# Designing a minibinder against Hypp6079

Our target is the Hypp6079 protein, or possibly one domain of it. The site we're looking at is mostly helical. It brings together a stretch near the start of the chain, where positive charges mix with hydrophobic side chains, and a largely hydrophobic stretch near the end.

Here is the target: MSKRLHRHADCLRVLSKANPKLRKAILSSVPNDLLKSICDCSHNVLSGNIRLTPGQKRGLSRHKNTLRQLSNKKIPLSRKRRTLIQKGGFLSLLLSPIISAITSLFGGRK

And here is our starting binder, 67 residues long: VSLEEIAAELARLLQEAGQQLFQAKENGEISSEEAFKAIDKILDKAEKIIEKAEEEEEEEEEEEEEE

The predicted pose of the binder on its target:
């Protein structure tokens, strides 16, 4: 897990749980560093670095092209922001396993 | 004040709260679990504010209909 993910863990928690109106408002105003953390989540899921339930795998596979776009460094963050605002309904599916992984790392430290 | 303006202000407050919670975690004042519980409570309050604003718009529409 990157330091960027830890820095934004609480805001990522909000995005995973927020209703659509609040989620879109948050995505419209977040700094690029937070957008990059969402992109990091997409990369980690596509690379197989995150434990997923079968239901999570099925749900995220429906959004595979969007996940690839987020992971593609050649695509500008402004376009990724717009995509997240328009198609952000999958964020709880993407972010929940990341939040669980962050919690497991802290729970395992001692 | 519109629902979109209310949501934008709540979005800013949630981001500020997240930054403060990260700083408290870095200072050793709270755990990640405590921070998640705090941000969850702030989010719940924010969503209740949005729900209340939506109800007030429905009441205004009902008053117009009664005329």
């Amino acid at each position: 897990m990157s330091k960027r993910l830890h820095r934004h863990a609480d805001c990522l928690r909000v995005l995973s749980k927020a209703n659509p109106k609040l989620r879109k408002a948050i995505l419209s105003s977040v700094p690029n560093d937070l957008l990059k953390s969402i992109c990091d989540c997409s990369h980690n899921v596509l690379s197989g670095n995150i434990r997923l339930t079968p239901g999570q795998k099925r749900g995220l596979s429906r959004h595979k092209n969007t996940l690839r776009q987020l992971s593609n460094k050649k695509i500008p963050l402004s376009r990724k922001r717009r995509t997240l605002i328009q198609k952000g309904g999958f964020l709880s599916l993407l972010l929940s396993p990341i939040i669980s992984a962050i919690t497991s790392l802290f729970g395992g430290r001692k | 004040v519109s629902l979109e303006e209310i949501a934008a202000e709540l979005a800013r407050l949630l981001q500020e709260a997240g930054q403060q919670l990260f700083q408290a975690k870095e200072n050793g004042e709270i755990s990640s679990e405590e921070a998640f519980k705090a941000i969850d409570k702030i989010l719940d309050k924010a969503e209740k504010i949005i729900e209340k604003a939506e109800e007030e718009e429905e009441e205004e529409e009902e008053e117009e209909e009664e005329e």

Keep in mind that every structure and outcome here is a computational prediction, untested by experiment.

The binder meets the target with two helices. On the first, L14 rests against target V14 and L22, and K25 pairs with target D10. On the second, F36 and L43 supply hydrophobic packing, and D40 pairs with target R13 and K17. We'll make each mutant from the best design so far, which we'll call the reference, and compare the two.

## 1. A11->T/L14->Y/I39->T

With A11->T/L14->Y/I39->T, the binder likely ranks far below the reference. Beforehand, A11 sits against target A25 and I26, L14 against V14 and L22, and I39 against D10, R13 and V14. The mutant can't be placed reliably on the target. Added bulk or hydroxyl groups may disturb the packing, but we can't separate the three mutations.

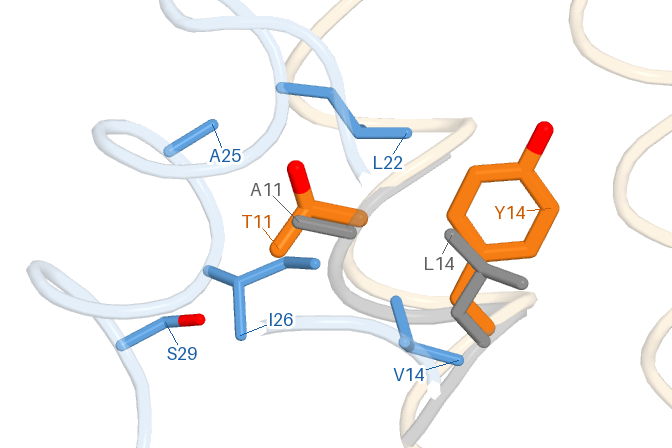
Binder L14->Y and A11->T are laid onto the reference pose, with old side chains gray, new ones orange, and target residues, including V14, L22, A25 and I26, blue. These views use one predicted model apiece and draw its polar contacts as dashes; the text counts only contacts that most of the models share.

## 2. Q15->M/D40->L/I50->M

With Q15->M/D40->L/I50->M in place, the binder is predicted to underperform the reference. On the first helix, M15 gives up a hydrogen bond to target S29, keeps V30, and reaches C11, V14 and I26. On the second, L40 loses the salt bridges to target R13 and K17, while M50 shifts from target L22 to K21. The extra packing may not repay the lost polar interactions.

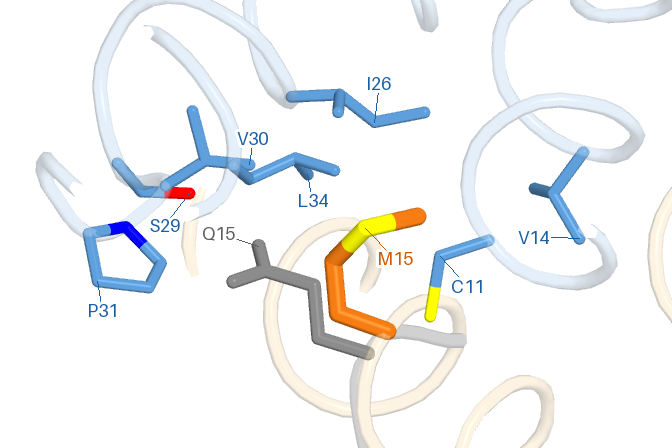
Binder Q15->M is shown near target C11, V14, I26, S29 and V30.

## 3. L43->F

Modelling L43->F against the target places it far below the reference. This second-helix leucine nestles against target V14, K17 and A18, and with phenylalanine no dependable binding arrangement emerges. Both side chains are hydrophobic, so the likely issue is shape: a larger, rigid ring may not fit.

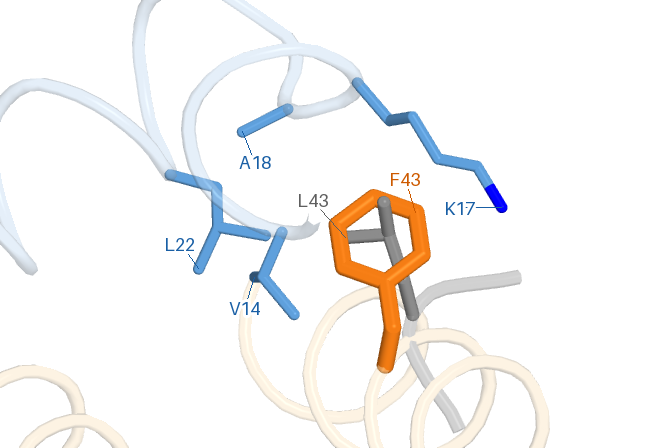
Binder L43->F is shown with target V14, K17, A18 and L22.

## 4. F22->W/F36->Y/E47->W

With the reference as our baseline, F22->W/F36->Y/E47->W sharply lowers predicted affinity. Originally, F22 lies against target H6 and R7, F36 touches A9, D10, R13 and I99, and E47 hydrogen-bonds to the backbone of target N19. All three replacements are larger, so crowding is plausible, but the mutant's placement is too uncertain to tell us where.

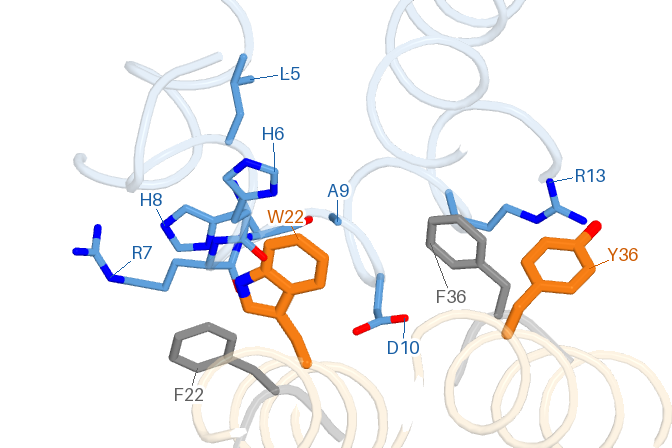
Binder F36->Y and F22->W are laid onto the reference pose beside target H6, R7, A9, D10 and R13.

## 5. L3->S

The L3->S mutant is predicted to be a better binder than the reference. At the start of the first helix, leucine only grazes target K21. Serine hydrogen-bonds to that lysine, and the neighbouring binder E4 gains a salt bridge to it. A small polar residue probably suits this charged spot better. We carry L3->S forward in our new reference.

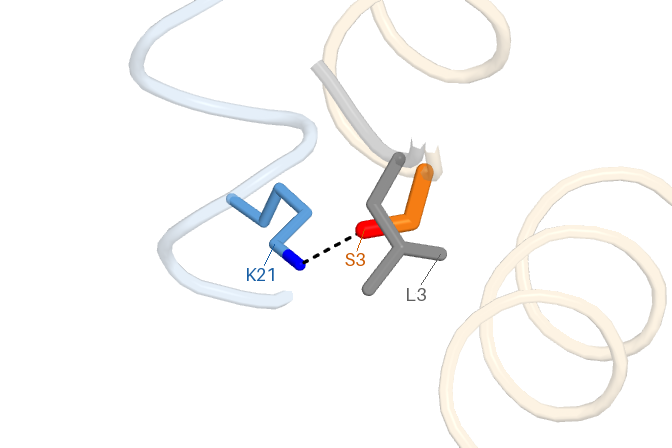
Binder L3->S is shown beside target K21.

## 6. E47->Q

Following E47->Q, we expect the target to be bound about as well as by the reference. Glutamine keeps the packing and backbone hydrogen bond at target loop residue N19 and adds contact with A18, while binder I50 picks up target K21. The negative charge seems dispensable here. With no clear gain, we keep E47.

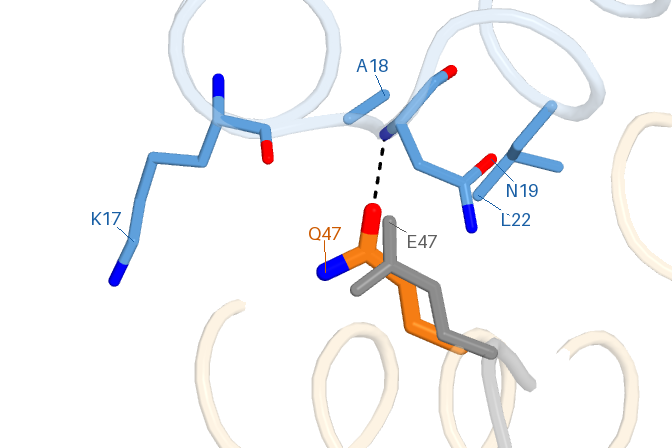
Binder E47->Q is shown with target K17, A18, N19 and L22.

## 7. L43->F

With L43->F, now on the design carrying S3, the binder likely ranks far below the reference. Leucine again fits against target V14, K17 and A18, and phenylalanine again leaves us without a trustworthy complex. The new interactions at target K21 apparently can't compensate.

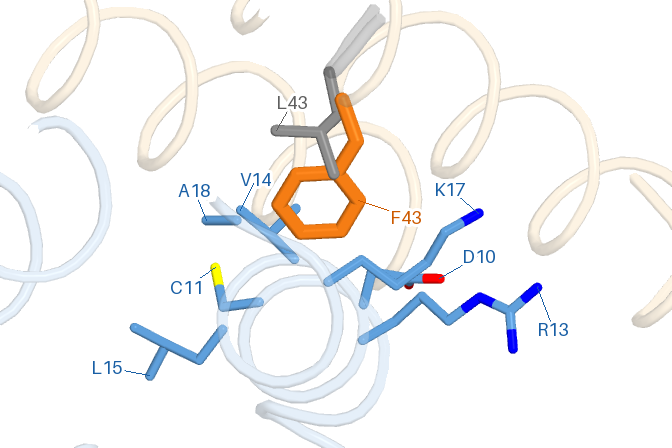
Binder L43->F is laid onto the reference pose near target R13, V14, K17 and A18.

## 8. F36->S

With F36->S in place, the modelled binder falls far short of the reference. From the second helix, the ring spans both parts of the site, touching target A9, D10 and R13 as well as I99. The serine mutant has no well-defined position on the target. Presumably such a short polar side chain can't cover that surface.

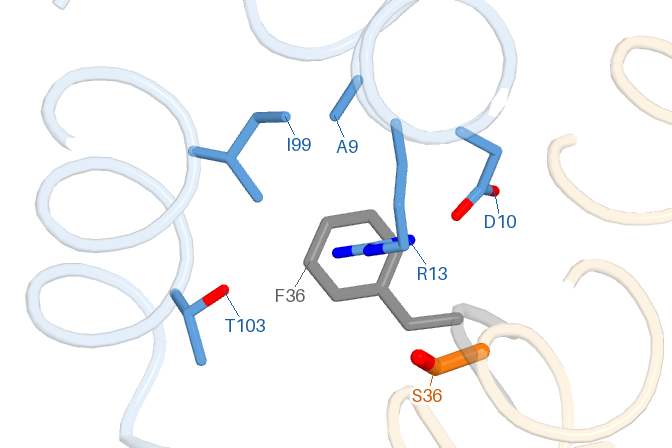
Binder F36->S is shown with target A9, D10, R13, I99 and T103.

## 9. K25->R/S32->F/E60->R

Modelling K25->R/S32->F/E60->R places it above the reference. R25 keeps the salt bridge to target D10 and adds hydrogen bonds to H6, including its backbone. Where S32 only brushes target F106 and K110, F32 settles against H6, I102, T103, F106 and G107. Nearby, binder F36 trades target D10 for T103. Position 60 makes no lasting contact either way.

Arginine offers more hydrogen-bond donors, and phenylalanine covers a largely hydrophobic patch. Either could help, but this mutant can't apportion the credit. All three mutations join the reference.

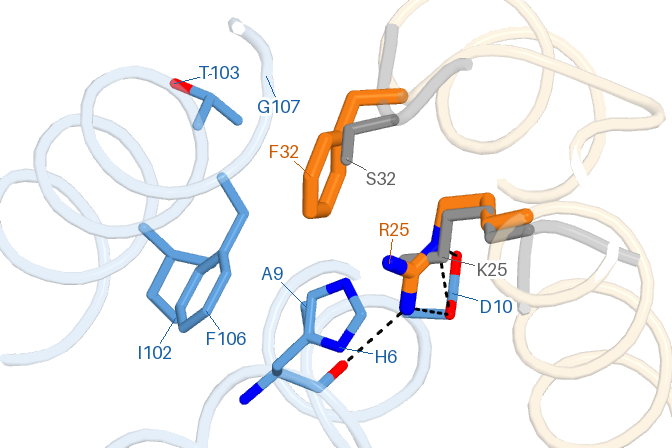
Binder S32->F and K25->R are shown with target H6, D10, I102, T103, F106 and G107.

## 10. E4->G/L21->V/D40->M

Relative to our new reference, E4->G/L21->V/D40->M greatly lowers predicted affinity. We remove the acids that pair with target K21, R13 and K17, and shorten binder L21, which hardly reaches target D10. No reliable complex results. Lost charge pairing is a reasonable suspect, though glycine could also loosen the first helix.

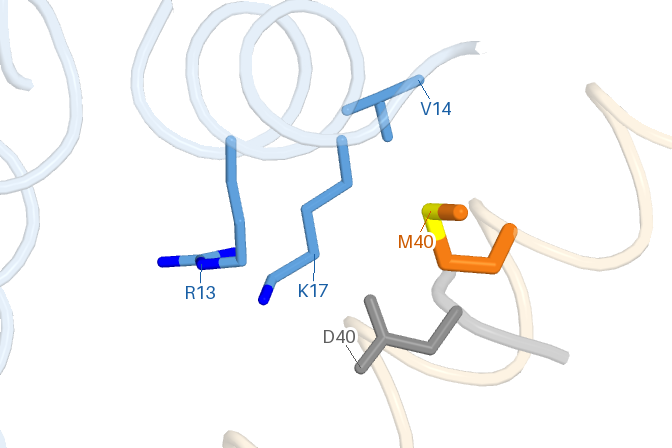
Binder D40->M is shown with target R13, V14 and K17.

## 11. D40->Y

The D40->Y mutant is predicted to be a far worse binder than the reference. Tyrosine still leans on target K17, but the salt bridges to R13 and K17 disappear. Other contacts shift, including a new hydrogen bond from binder E26 to target H6, without making up the difference. Because D40 changes alone, this is our clearest suggestion that the basic patch wants an acid.

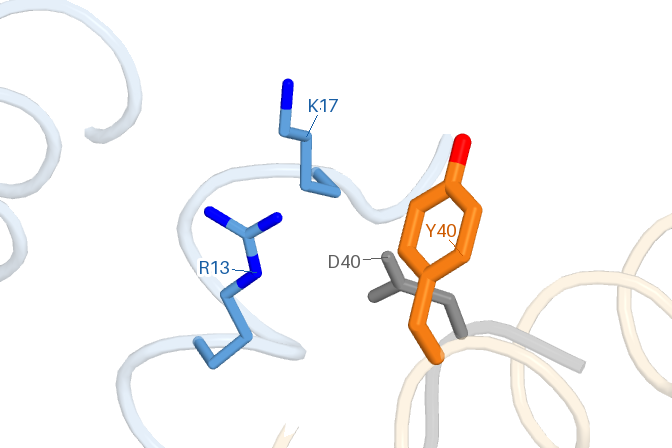
Binder D40->Y is shown beside target R13 and K17.

## 12. A7->L/L14->F/G18->H

Following A7->L/L14->F/G18->H, we expect much weaker binding than with the reference. Each larger side chain finds something new: L7 reaches target L22, F14 reaches I26, and H18 rests against H8 and C11. Yet binder S3 and E4 lose their bonds to target K21, and Q15 loses its hydrogen bond to target S29. The combined bulk may nudge the first helix out of position.

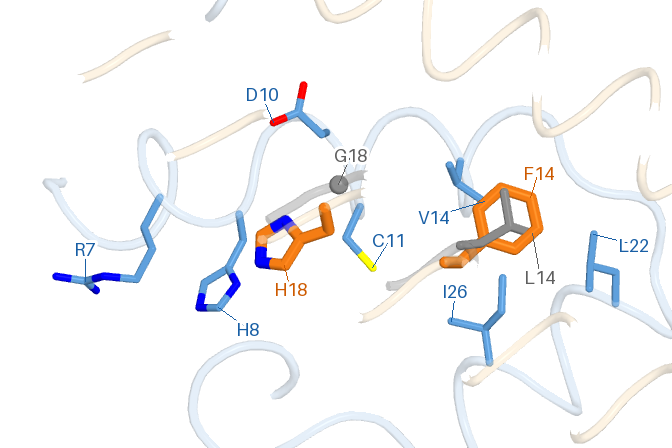
Binder L14->F and G18->H are shown with target H8, C11, V14, L22 and I26.

## 13. I50->L

With I50->L, the binder likely ranks alongside the reference. This second-helix side chain moves from target L22 to K21, while binder A7 and E54 stop packing against that lysine. A similarly sized hydrophobic residue seems just to redistribute contacts, and we keep I50.

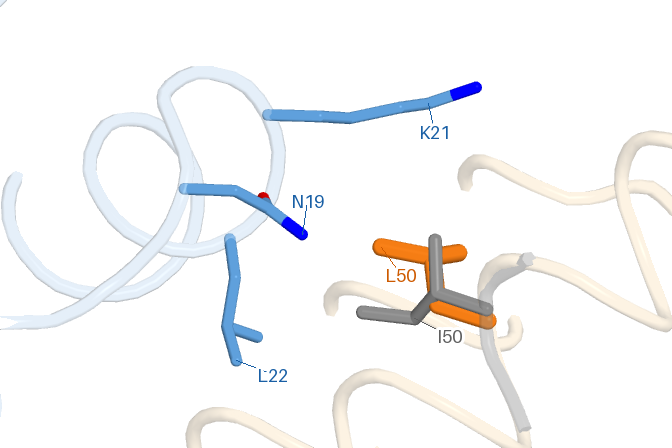
Binder I50->L is shown with target N19, K21 and L22.

## 14. E54->V

With E54->V in place, the binder is predicted to roughly match the reference. Farther along the second helix, glutamate packs against target K21 and forms a salt bridge, whereas valine scarcely reaches it. So this salt bridge looks optional, perhaps because binder S3 and E4 already engage that lysine. The reference keeps E54.

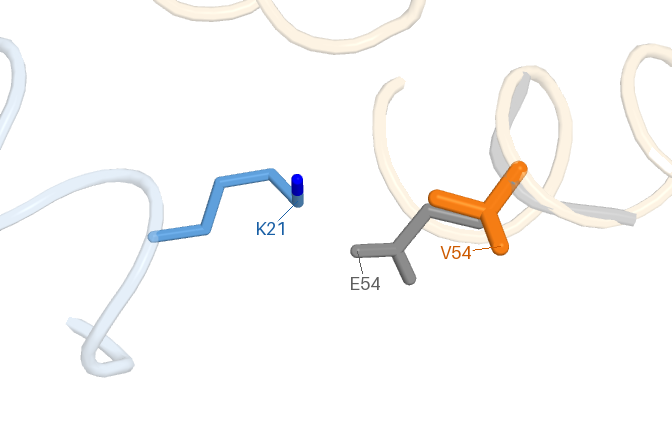
Binder E54->V is shown beside target K21.

## 15. L14->Y/F22->L/R25->V

Modelling L14->Y/F22->L/R25->V puts it far below the reference. Along the first helix, we enlarge the residue facing target V14 and L22, remove the ring against H6 and R7, and lose the arginine that bonds to H6 and D10. The mutant finds no convincing placement, and any of these changes could be responsible.

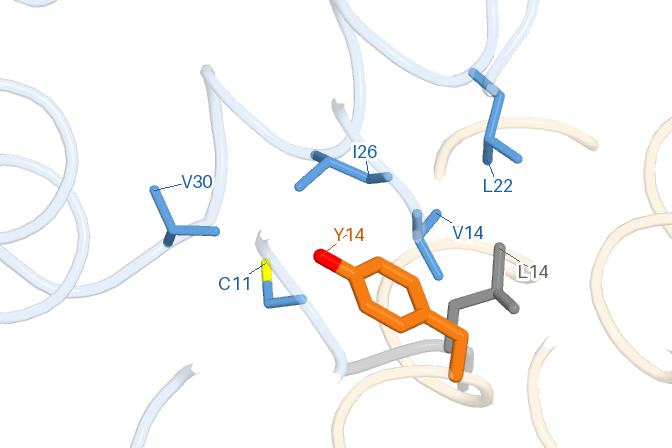
Binder L14->Y is shown with target C11, V14, L22, I26 and V30.

## 16. F22->L/R25->L/E54->V

Against the reference, F22->L/R25->L/E54->V steeply lowers predicted affinity. We can't read new contacts from so uncertain a complex. But E54->V alone is tolerated, so suspicion falls on losing F22, R25 or both, and with them the hold on target H6, R7 and D10.

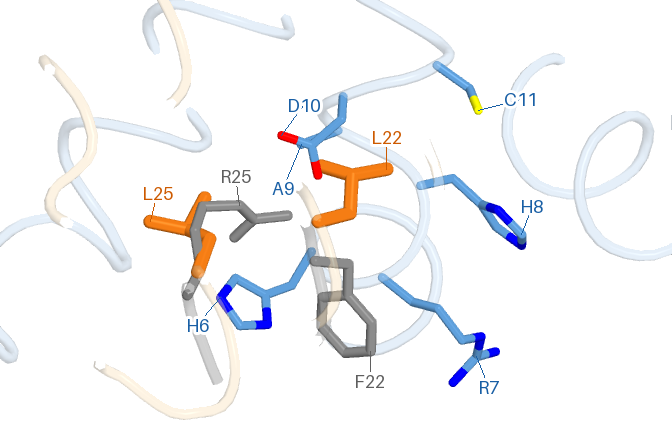
Binder F22->L and R25->L are laid onto the reference pose near target H6, R7 and D10.

## 17. R25->A

The R25->A mutant is predicted to bind far worse than the reference. Alanine keeps neither the salt bridge to target D10 nor the hydrogen bonds to H6. The effects spread: binder F32 loses target H6 and I102, and L14 loses target V14, although binder F36 and I39 gain some packing. This suggests that arginine both grips the target and helps seat the surrounding interface.

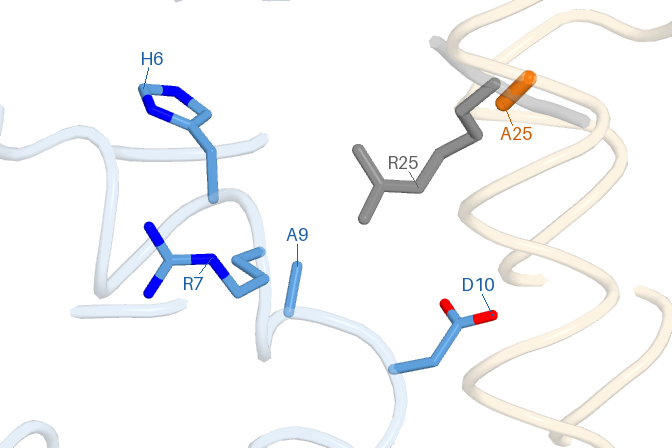
Binder R25->A is shown with target H6, R7, A9 and D10.

## What this target wants from a binder

Our best design is mutant 9, carrying L3->S/K25->R/S32->F/E60->R, and it is predicted to bind far better than the starting design.

Here is its sequence: VSSEEIAAELARLLQEAGQQLFQARENGEISFEEAFKAIDKILDKAEKIIEKAEEEEEEREEEEEEE

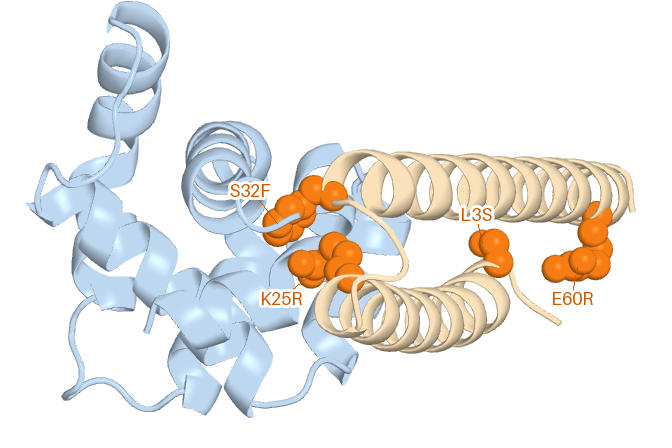
The whole final complex is shown with the target pale blue, the binder pale orange, and side chains that differ from the start as orange spheres.

So what do the predictions favor? The single mutations point to four binder positions: arginine at 25 for target D10 and H6, an acid at 40 for R13 and K17, phenylalanine at 36 to span the two parts of the site, and leucine at 43 against V14, K17 and A18. They also favor a small polar serine at 3, beside target K21.

With less certainty, because the mutations come in groups, they favor phenylalanine at 32 against the hydrophobic patch around target F106, and keeping binder L14, Q15 and F22. Positions 47, 50 and 54 tolerate the replacements we've seen.

Finally, the predictions argue against stripping the charge from 25 or 40, shrinking 36 to serine, putting a ring at 43, or loading the first helix's contact face with bulk. A side chain that touches more of this target seems to help only when its shape and charge suit what it meets.